Mutations at the interface between an antibody Fv and the thioesterase PaaI

The binder, an antibody Fv, covered a surface of hydroxyphenylacetyl-CoA thioesterase PaaI formed mostly by β-strands, with a few loop residues. Acidic side chains and arginines were interspersed there with hydrophobic residues. Nothing was tested at the bench: all structures and all effects on binding were predictions of a model.

Target sequence: MFDDDRASRALGIELVETGSGFALARMRITDAMVNGHGIAHGGYIFLLADTTFACACNSHGPTTVAARADITFMRPVRVGDLLVARAEERTRFGRSGIYDVSVHRDDEPIAEFRGHSRTLNGSSENQSEGAKP

Starting design: VH: EVQLVQSGAEVKKPGESLKISCKGSGYKFAYNYLGWVRQMPGKGLEWMGYIYPRTSSTRYSEKFKVQVTISADKSISTAYLQWSSLKASDTAMYYCARLRVTSNGFEYFDVWGQGTLVTVSS VL: DIVMTQTPLSLSVTPGQPASISCRSSQSLLSFFGKNFLHWYLQKPGQSPQLLIYEVSNRFSGVPDRFSGSGSGTDFTLKISRVEAEDVGVYYCMQSKGGLFTFGQGTKVEIK

Modelled complex:
């Protein structure tokens, strides 16, 4: 899944770890990502958070897609900043899930993201066998 | 100075409820994960779970996820560990600890509370 | 769950002598970047645990250079080049892979 994500890989989004309903990713801010004020465009931060969310919700196996997402930008970031995103499952219900993603620079909060997921192959509660690897 | 100060020791009977607290100071409490760790008498450390106070997002060890509730009140920089019905096997020292996430994405507990001794006996 | 196994569980050391503590995980702790989710803590008598080493080999602030860590994958080692009286306590390894945390059983270090 992540290895085939050309947009994320082209931006240097690096998957650090996945677990059950969990993912960690990081991204360094480059010259190509900043606006005329030297501040990174929010879309790059959103993509980092969204990619991390996608890894977390797909960590259960069944193909799962984003249904809704929102982000709050708390601080600007500049060229050279290394951002770390941490996605965590808040809850699952039926074919849906809610995940929170925190984005930090050197332990300073940069953004908060909430994703709502939808599993395409039925709910995890109804699976008699695990999803294929 | 970063500090985590826990509520005092508790002596309880089986079946009673309990809520112990951990108050953080000297850092931005709402934007830092906080974990709870149990140490039974003469035993090692066991991670129970953590919370991100800003969103109340929690993650539990499978062993503890139906036994305790972790919560926080970010307006007073305080996290809580709560039992609805104590058992004698809940007798232990309970630590809160701040979970640090490094720029490399690694996670460890860097600041610990002094511990809260909970004794549950008939 | 990832099980962390420490050996030995107890160690009695003459002051100035080296000490070595082994930690083995039931699964690889290696990240996608070749780094390991393994940390070491010390709990001195009557005290809360304190971070000693993070990510295998990085000493936390204020930790003396006589403490060193090594290893990768499933096998990790904490070494104390010369044990001092202040080093007495219980040493724990902890894994942090997948946003879940497991401690080893602990290794009690005493001065004889």
């Amino acid at each position: 899944m992540f290895d085939d994500d050309r947009a994320s890989r082209a931006l240097g989004i690096e998957l650090v770890e996945t677990g059950s309903g969990f993912a960690l990713a990081r991204m360094r801010i480059t010259d190509a990502m900043v606006n005329g004020h030297g501040i990174a465009h929010g879309g790059y931060i959103f993509l980092l958070a969204d990619t991390t969310f996608a890894c977390a919700c797909n960590s259960h196996g069944p193909t799962t897609v984003a249904a809704r997402a929102d982000i709050t930008f708390m601080r600007p970031v500049r060229v050279g900043d290394l951002l770390v995103a941490r996605a965590e499952e808040r809850t699952r219900f039926g074919r849906s899930g809610i995940y929170d993603v925190s984005v930090h620079r050197d332990d300073e909060p940069i953004a908060e993201f909430r994703g709502h997921s939808r599993t395409l192959n039925g709910s995890s509660e109804n699976q008699s066998e695990g999803a294929k690897p | 100075e970063v500090q985590l100060v826990q509520s005092g020791a508790e002596v309880k009977k089986p079946g009673e409820s309990l809520k112990i607290s951990c108050k953080g100071s000297g850092y931005k409490f709402a934007y830092n994960y906080l974990g709870w760790v149990r140490q039974m008498p003469g035993k090692g450390l066991e991670w129970m779970g953590y919370i991100y106070p800003r969103t109340s997002s929690t993650r539990y060890s499978e062993k503890f996820k139906v036994q305790v509730t972790i919560s926080a009140d970010k307006s007073i920089s305080t996290a809580y560990l709560q039992w609805s019905s104590l058992k004698a096997s809940d007798t232990a020292m309970y630590y809160c600890a701040r979970l640090r996430v490094t720029s490399n994405g690694f996670e460890y507990f860097d600041v610990w509370g002094q511990g809260t001794l909970v004794t549950v006996s008939s | 769950d990832i099980v962390m196994t420490q050996t030995p569980l107890s160690l009695s050391v003459t002051p100035g002598q080296p000490a070595s503590i082994s930690c083995r995980s039931s699964q690889s702790l290696l990240s996608f970047f070749g780094k390991n989710f393994l940390h070491w803590y010390l709990q001195k008598p009557g005290q809360s645990p304190q971070l000693l080493i993070y990510e295998v080999s990085n000493r936390f602030s204020g930790v003396p250079d006589r403490f060193s860590g090594s290893g990768s994958g499933t096998d990790f080692t904490l070494k104390i080049s010369r044990v001092e009286a202040e080093d007495v306590g219980v040493y724990y390894c902890m894994q942090s892979k997948g946003g879940l945390f497991t401690f080893g059983q602990g290794t009690k270090v005493e001065i004889k």

Binder residues carry the prefix H: for the heavy chain or L: for the light chain, and residues without a prefix belong to the target. Numbering is sequential along each chain and follows no antibody scheme.

In the starting complex, CDR-H1 and CDR-H2 lay over M74, R86, E88, S102, P109 and E112. CDR-H3 reached R26, R86 and D107, while the light chain mainly covered the stretch from E14 to E17. Each mutant was made from, and compared with, the best design so far.

Mutant 1. H:Y31K in CDR-H1 and L:K97E in CDR-L3 together gave a predicted loss, and the starting design was retained. H:Y31 had rested against M74 and P109, with a backbone hydrogen bond to H104, and L:K97 had lain against E17. The mutant could not be placed reliably on the target, so its contacts were unknown. Removing an aromatic ring from a hydrophobic patch and bringing a carboxylate near E17 were both plausible causes.

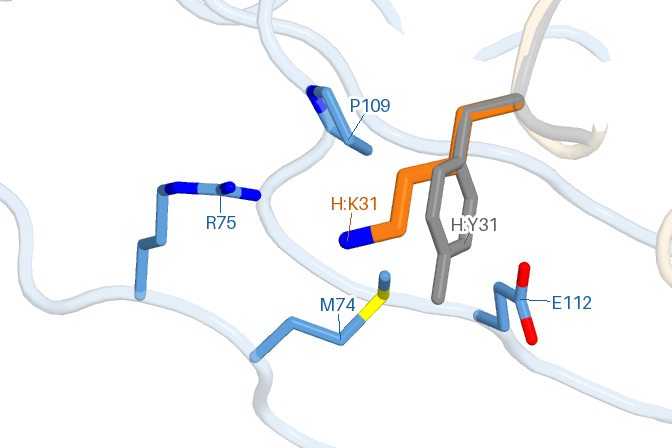
H:Y31K near M74, R75, P109 and E112, with the mutant superimposed on the earlier design's pose (old side chain gray, new side chain orange, target residues blue). These views use one predicted model apiece and draw its polar contacts as dashes; the description keeps to bonds found in a majority of the models.

Mutant 2. H:E107L in CDR-H3 produced a predicted gain and was carried forward. The glutamate had formed a salt bridge with R86, whereas leucine kept only the packing against that residue. The backbone of H:G105 acquired a hydrogen bond to R86, although H:Y31 lost its bond to H104 and H:Y33 its contacts with E88. Nonpolar contact along the arginine, together with a backbone partner for its charged tip, may have suited R86 better than the ion pair.

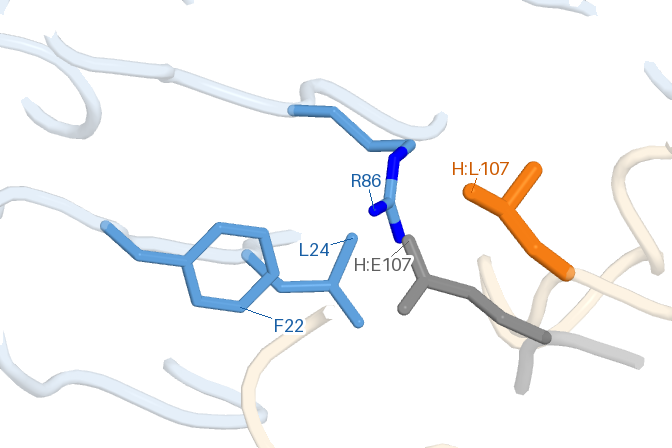
H:E107L, shown with F22, L24 and R86.

Mutant 3. H:R54K in CDR-H2 led to a predicted loss and was dropped. Arginine had packed against M74 and E112 and formed a salt bridge with the latter, but lysine only grazed E112. Because the positive charge was conserved, the loss probably reflected the reach and broad contact surface of the guanidinium group.

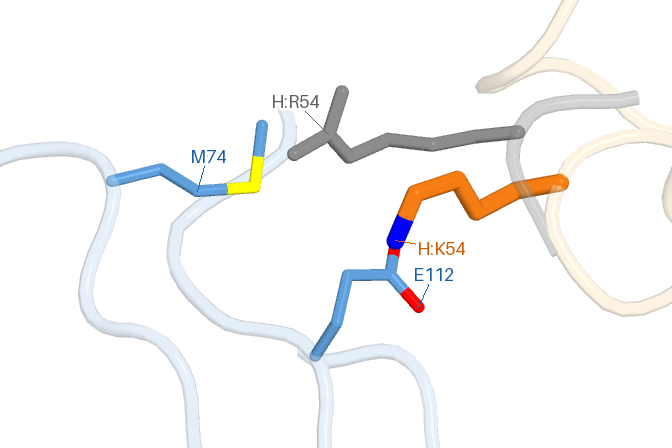
H:R54K beside M74 and E112.

Mutant 4. With H:N32R in CDR-H1 came a large predicted gain, and this mutant became the best design so far. Asparagine had made no consistent contact with the target. Arginine lay against the loop residue D107, forming a salt bridge to its side chain and a hydrogen bond to its backbone, and the backbone of H:V101 also bonded to D107. The long, basic side chain appeared to turn an unused position into an anchor.

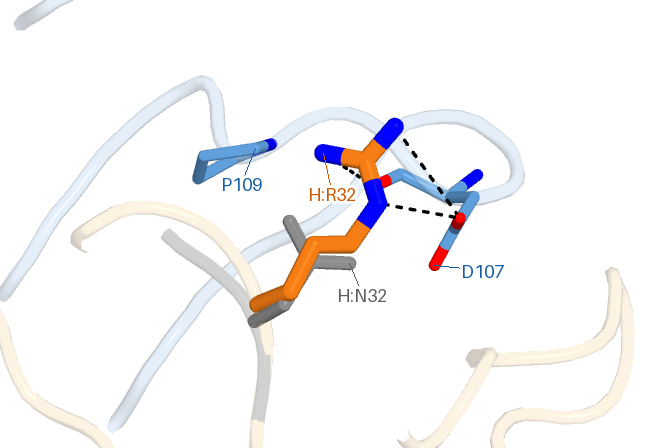
H:N32R, shown with D107 and P109.

Mutant 5. Combining H:Y33D in CDR-H1 with L:G98L in CDR-L3 resulted in a predicted loss, so neither was kept. Aspartate replaced the tyrosine's packing against R86 and hydrogen bond to S102 with a salt bridge to R86. Leucine preserved the glycine's backbone bond to E17 and added contact with E17, T18, G19 and F22. Elsewhere H:R59 paired with E88, but H:Y50 lost its bond to R86, H:T55 its bond to R90 and H:V101 its contact with H104. The disturbed heavy-chain contacts may have outweighed the additions, though the two mutations could not be judged separately.

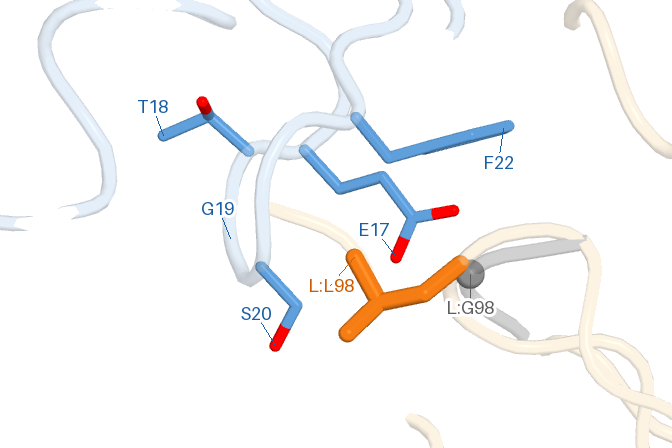
L:G98L alongside E17, T18, G19, S20 and F22.

Mutant 6. H:R54W left predicted binding essentially unchanged, and arginine stayed. Tryptophan maintained the packing against M74 and E112 without the salt bridge. Meanwhile H:S57 gained a hydrogen bond to R90, and L:K97 lost contact with E17. Set beside the lysine result, this suggested that covering M74 and E112 mattered more than carrying a positive charge.

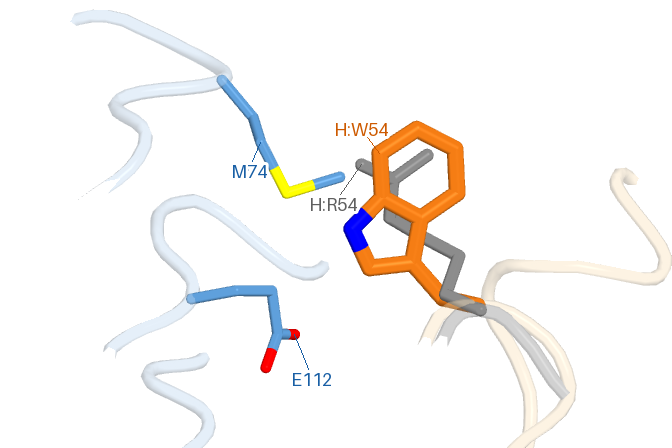
H:R54W beside M74 and E112.

Mutant 7. A predicted loss followed H:N104E in CDR-H3, which was discarded. The asparagine's hydrogen bond to R26 became a salt bridge, a change that did not itself explain the result. One possibility was that the ion pair failed to repay the cost of stripping water from a carboxylate.

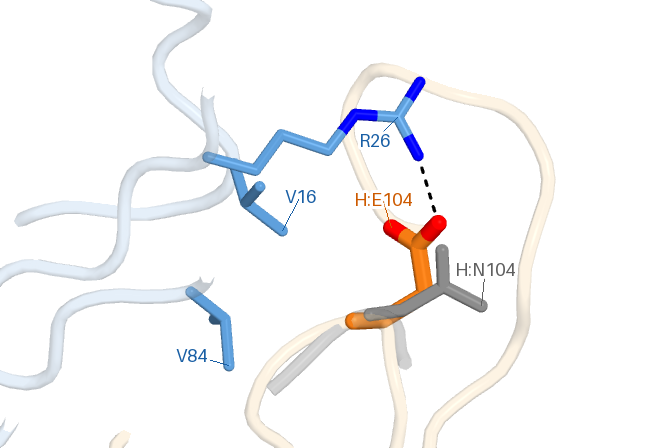
H:N104E, shown with V16, R26 and V84.

Mutant 8. L:G99I in CDR-L3 brought a predicted loss and was not retained. Glycine had made only glancing contact with F22 and R86. Isoleucine packed against F22 and E88, while H:R59 lost its own contact with F22. The branched side chain may have crowded this part of the interface or restricted a loop that depended on glycine's flexibility.

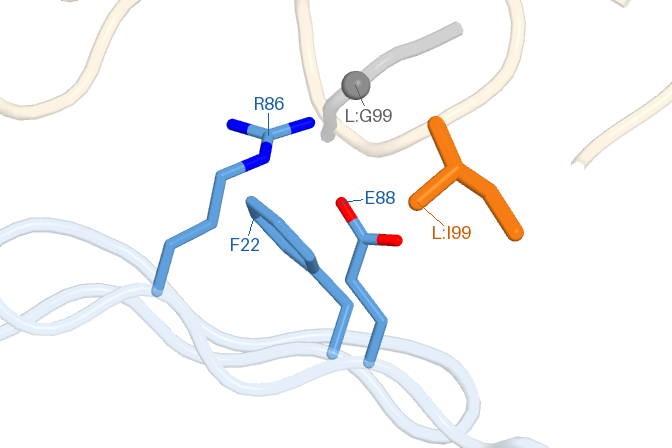
L:G99I near F22, R86 and E88.

Mutant 9. For L:F32E in CDR-L1 the outcome was a predicted loss, and phenylalanine remained. It had lain along L15, V16 and E17, with a main-chain hydrogen bond to the backbone of V16. Glutamate lost that bond and scarcely reached L15 and V16. A carboxylate was probably a poor match for a hydrophobic stretch bordered by the acidic E17.

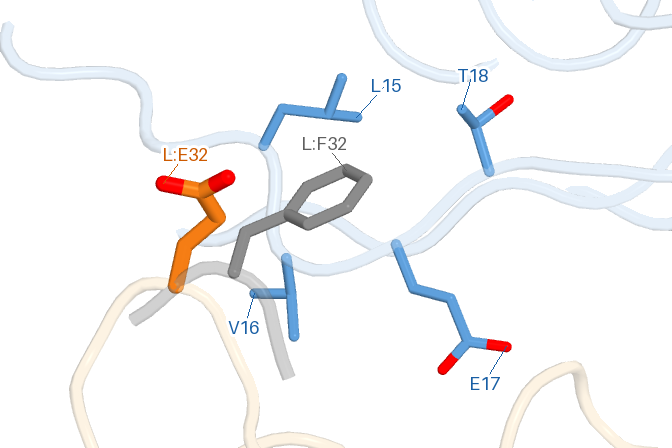
L:F32E alongside L15, V16, E17 and T18.

Mutant 10. H:L107Y caused a large predicted loss, so leucine was kept. Tyrosine still contacted R86 and also reached L24, but the backbone bonds from H:V101 to D107 and from H:G105 to R86 disappeared, as did the contact of H:V101 with H104. Added contacts by H:Y31, H:Y33 and H:Y52 did not compensate. The larger ring likely displaced CDR-H3 from the position in which its backbone engaged the target.

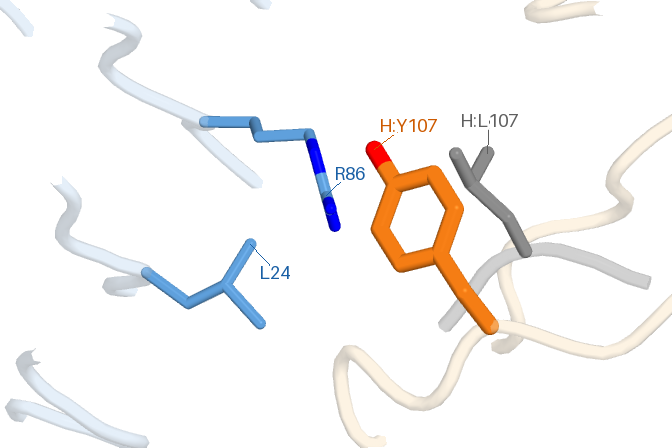
H:L107Y, shown with L24 and R86.

Mutant 11. L:F37P in CDR-L1 yielded a predicted gain and entered the best design so far. Phenylalanine had rested on E17, whereas proline had no persistent contact with the target. L:K97 also left E17, and H:F106 gained packing against V16. The benefit was therefore probably indirect, perhaps because removing the ring let CDR-H3 settle onto the hydrophobic surface.

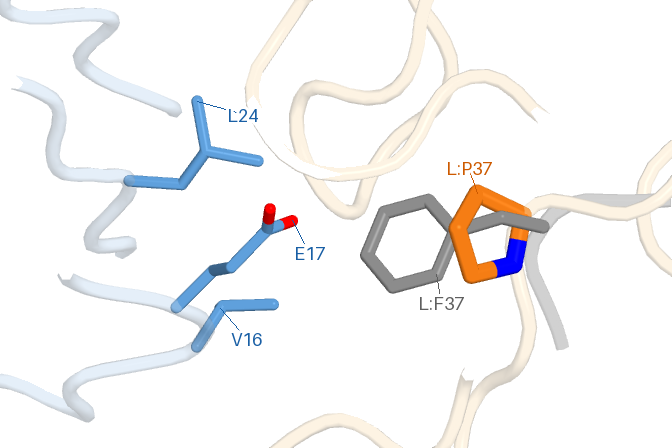
L:F37P, shown with V16, E17 and L24.

Mutant 12. L:G98Y made no appreciable difference to predicted binding and was not adopted. The backbone hydrogen bond to E17 persisted, and the ring added contact with T18, G19 and F22. The position thus accepted bulk without profiting from it. This hinted that H:Y33D had been the costlier mutation in mutant 5, although both the light-chain substitution and the background differed.

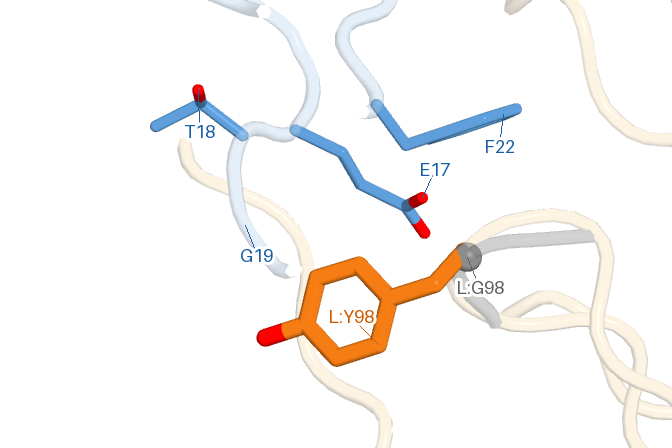
L:G98Y alongside E17, T18, G19 and F22.

Mutant 13. H:R54S, paired with H:F106I in CDR-H3, gave a large predicted loss, and both were discarded. Serine hydrogen-bonded to E112 but lacked the arginine's salt bridge and its packing against M74 and E112. Isoleucine merely brushed L24 and R86, where phenylalanine had covered V16 and L24. Hydrogen bonds from H:R32 to D107, H:Y33 to R86 and H:Y52 to E112 were also lost, while H:Y31 and H:Y52 gained contact with H104. Reduced packing at two separate patches was a likely cause, but the share of each mutation was unresolved.

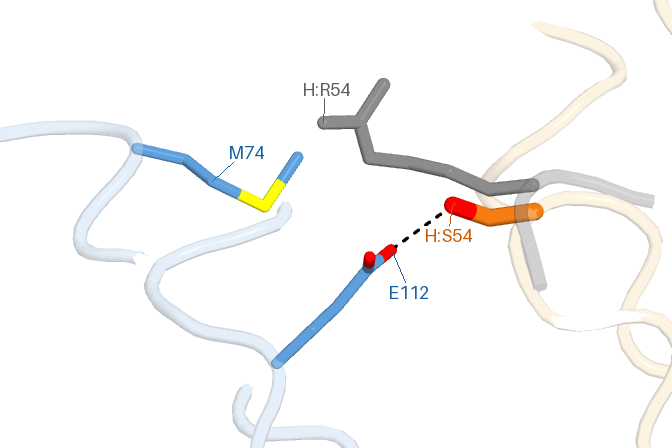
H:R54S beside M74 and E112.

Mutant 14. L:G99A registered a predicted loss, and glycine was retained. Alanine made fuller contact with F22, and L:K97 formed a salt bridge with E17. However, L:G98 lost its backbone bond to E17, H:Y33 its bond to R86 and H:V101 its packing against R86. As isoleucine had also been unfavorable, even a methyl group seemed enough to disturb the fit of this loop.

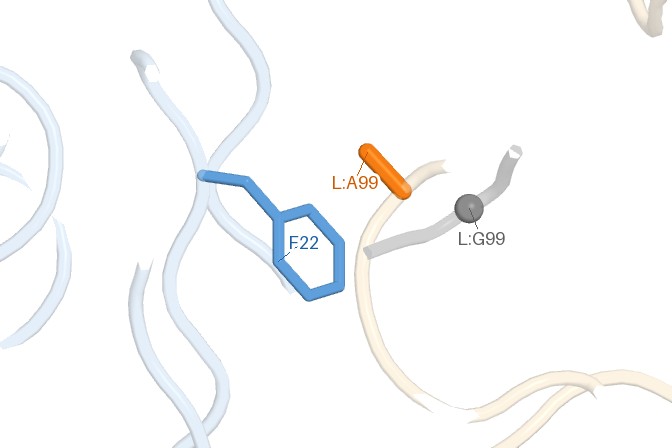
L:G99A next to F22.

Mutant 15. H:R54L and the CDR-L1 mutation L:F33S jointly produced a predicted gain, and both were carried forward. Leucine gave up the salt bridge but packed against P109 as well as M74 and E112. Serine contacted V16, whereas phenylalanine had lain on E14 and L15. H:K28 no longer sat close to the like-charged R75, while H:Y33 lost its bond to S102 and L:F32 its contact with T18. Wider hydrophobic coverage and less repulsion may have helped, but neither mutation was tested alone.

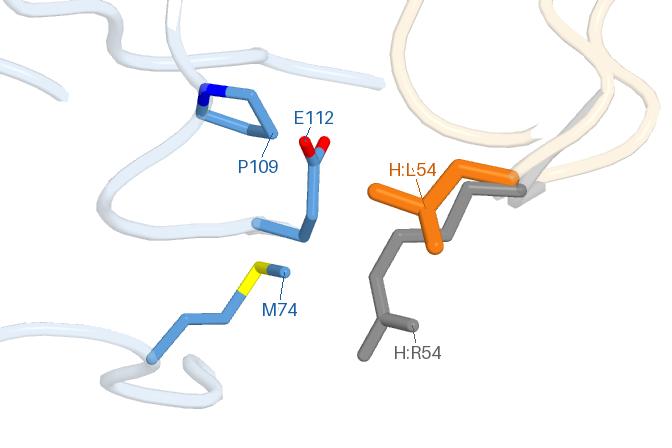
H:R54L, shown with M74, P109 and E112.

Mutant 16. H:L54V was about neutral for predicted binding, leaving leucine in place. The shorter valine held M74 and E112 but no longer reached P109. H:K28 again approached R75, which may have been offset by hydrogen bonds from H:Y33 to S102 and from the H:T58 backbone to R90. Contact between this position and P109 appeared dispensable.

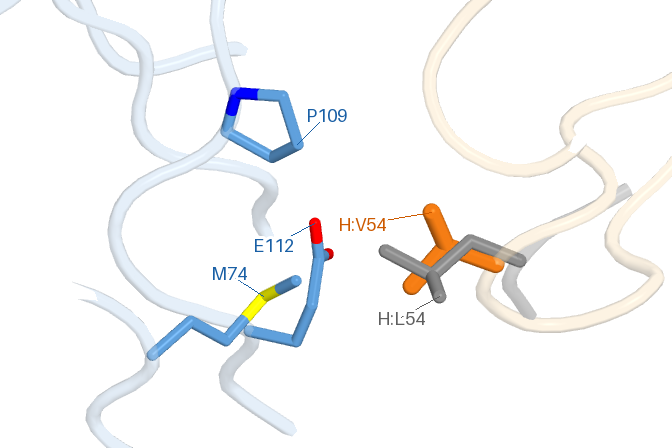
H:L54V, shown with M74, P109 and E112.

Mutant 17. H:R59K in CDR-H2 showed neither a clear predicted gain nor a loss and was not kept. Arginine had only skimmed S20, F22 and E88, while lysine formed a salt bridge with E88. The contacts did not reveal why the new ion pair brought no benefit.

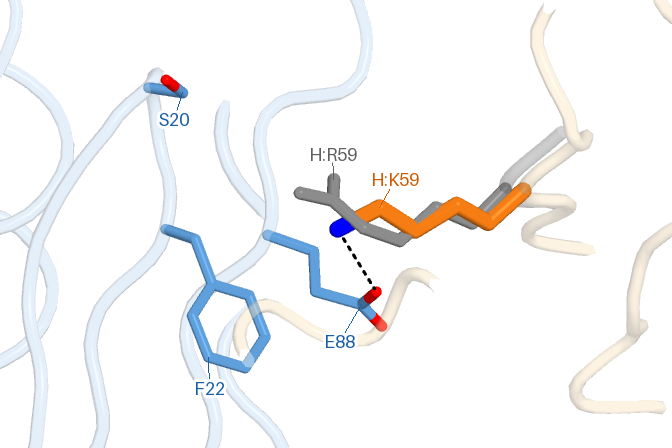
H:R59K near S20, F22 and E88.

The best design overall was mutant 15, which carried H:N32R, H:R54L, H:E107L, L:F33S and L:F37P. It showed a large predicted gain over the starting design, and its interface was modelled with confidence.

Final design: VH: EVQLVQSGAEVKKPGESLKISCKGSGYKFAYRYLGWVRQMPGKGLEWMGYIYPLTSSTRYSEKFKVQVTISADKSISTAYLQWSSLKASDTAMYYCARLRVTSNGFLYFDVWGQGTLVTVSS VL: DIVMTQTPLSLSVTPGQPASISCRSSQSLLSFSGKNPLHWYLQKPGQSPQLLIYEVSNRFSGVPDRFSGSGSGTDFTLKISRVEAEDVGVYYCMQSKGGLFTFGQGTKVEIK

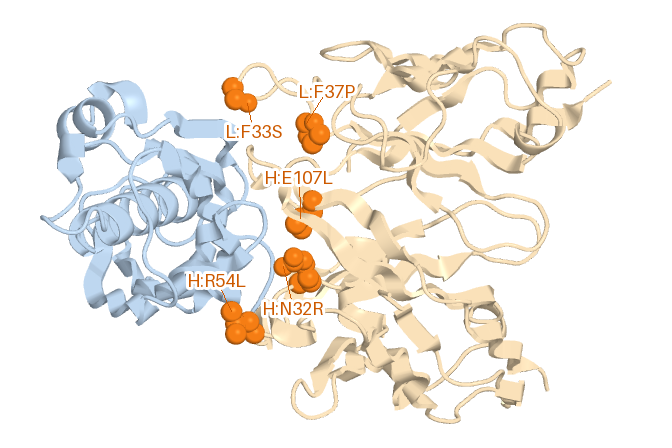
The whole final complex, with the target in pale blue, the binder in pale orange and side chains that differ from the starting design as orange spheres.

Taken together, the predictions favored a binder anchored at D107 and R86. D107 was best served by arginine at H:32, supported by H:R100 and the H:V101 backbone. At R86, leucine at H:107 was preferred to glutamate or tyrosine, with hydrogen bonds supplied by H:Y33, H:Y50 and the H:G105 backbone. H:54 needed a side chain able to cover M74 and E112, and it did not have to be charged. The hydrophobic surface at L15, V16 and L24 was met by phenylalanines at L:32 and H:106, with proline preferred to phenylalanine at L:37.

The predictions disfavored glutamate at L:32 or H:104, lysine at H:54, a ring as large as tyrosine at H:107, and either replacement for glycine at L:99. Added salt bridges were not reliably useful. On this charged surface, the favored side chains were generally those that fitted without disturbing the backbone hydrogen bonds to V16, E17, R86 and D107.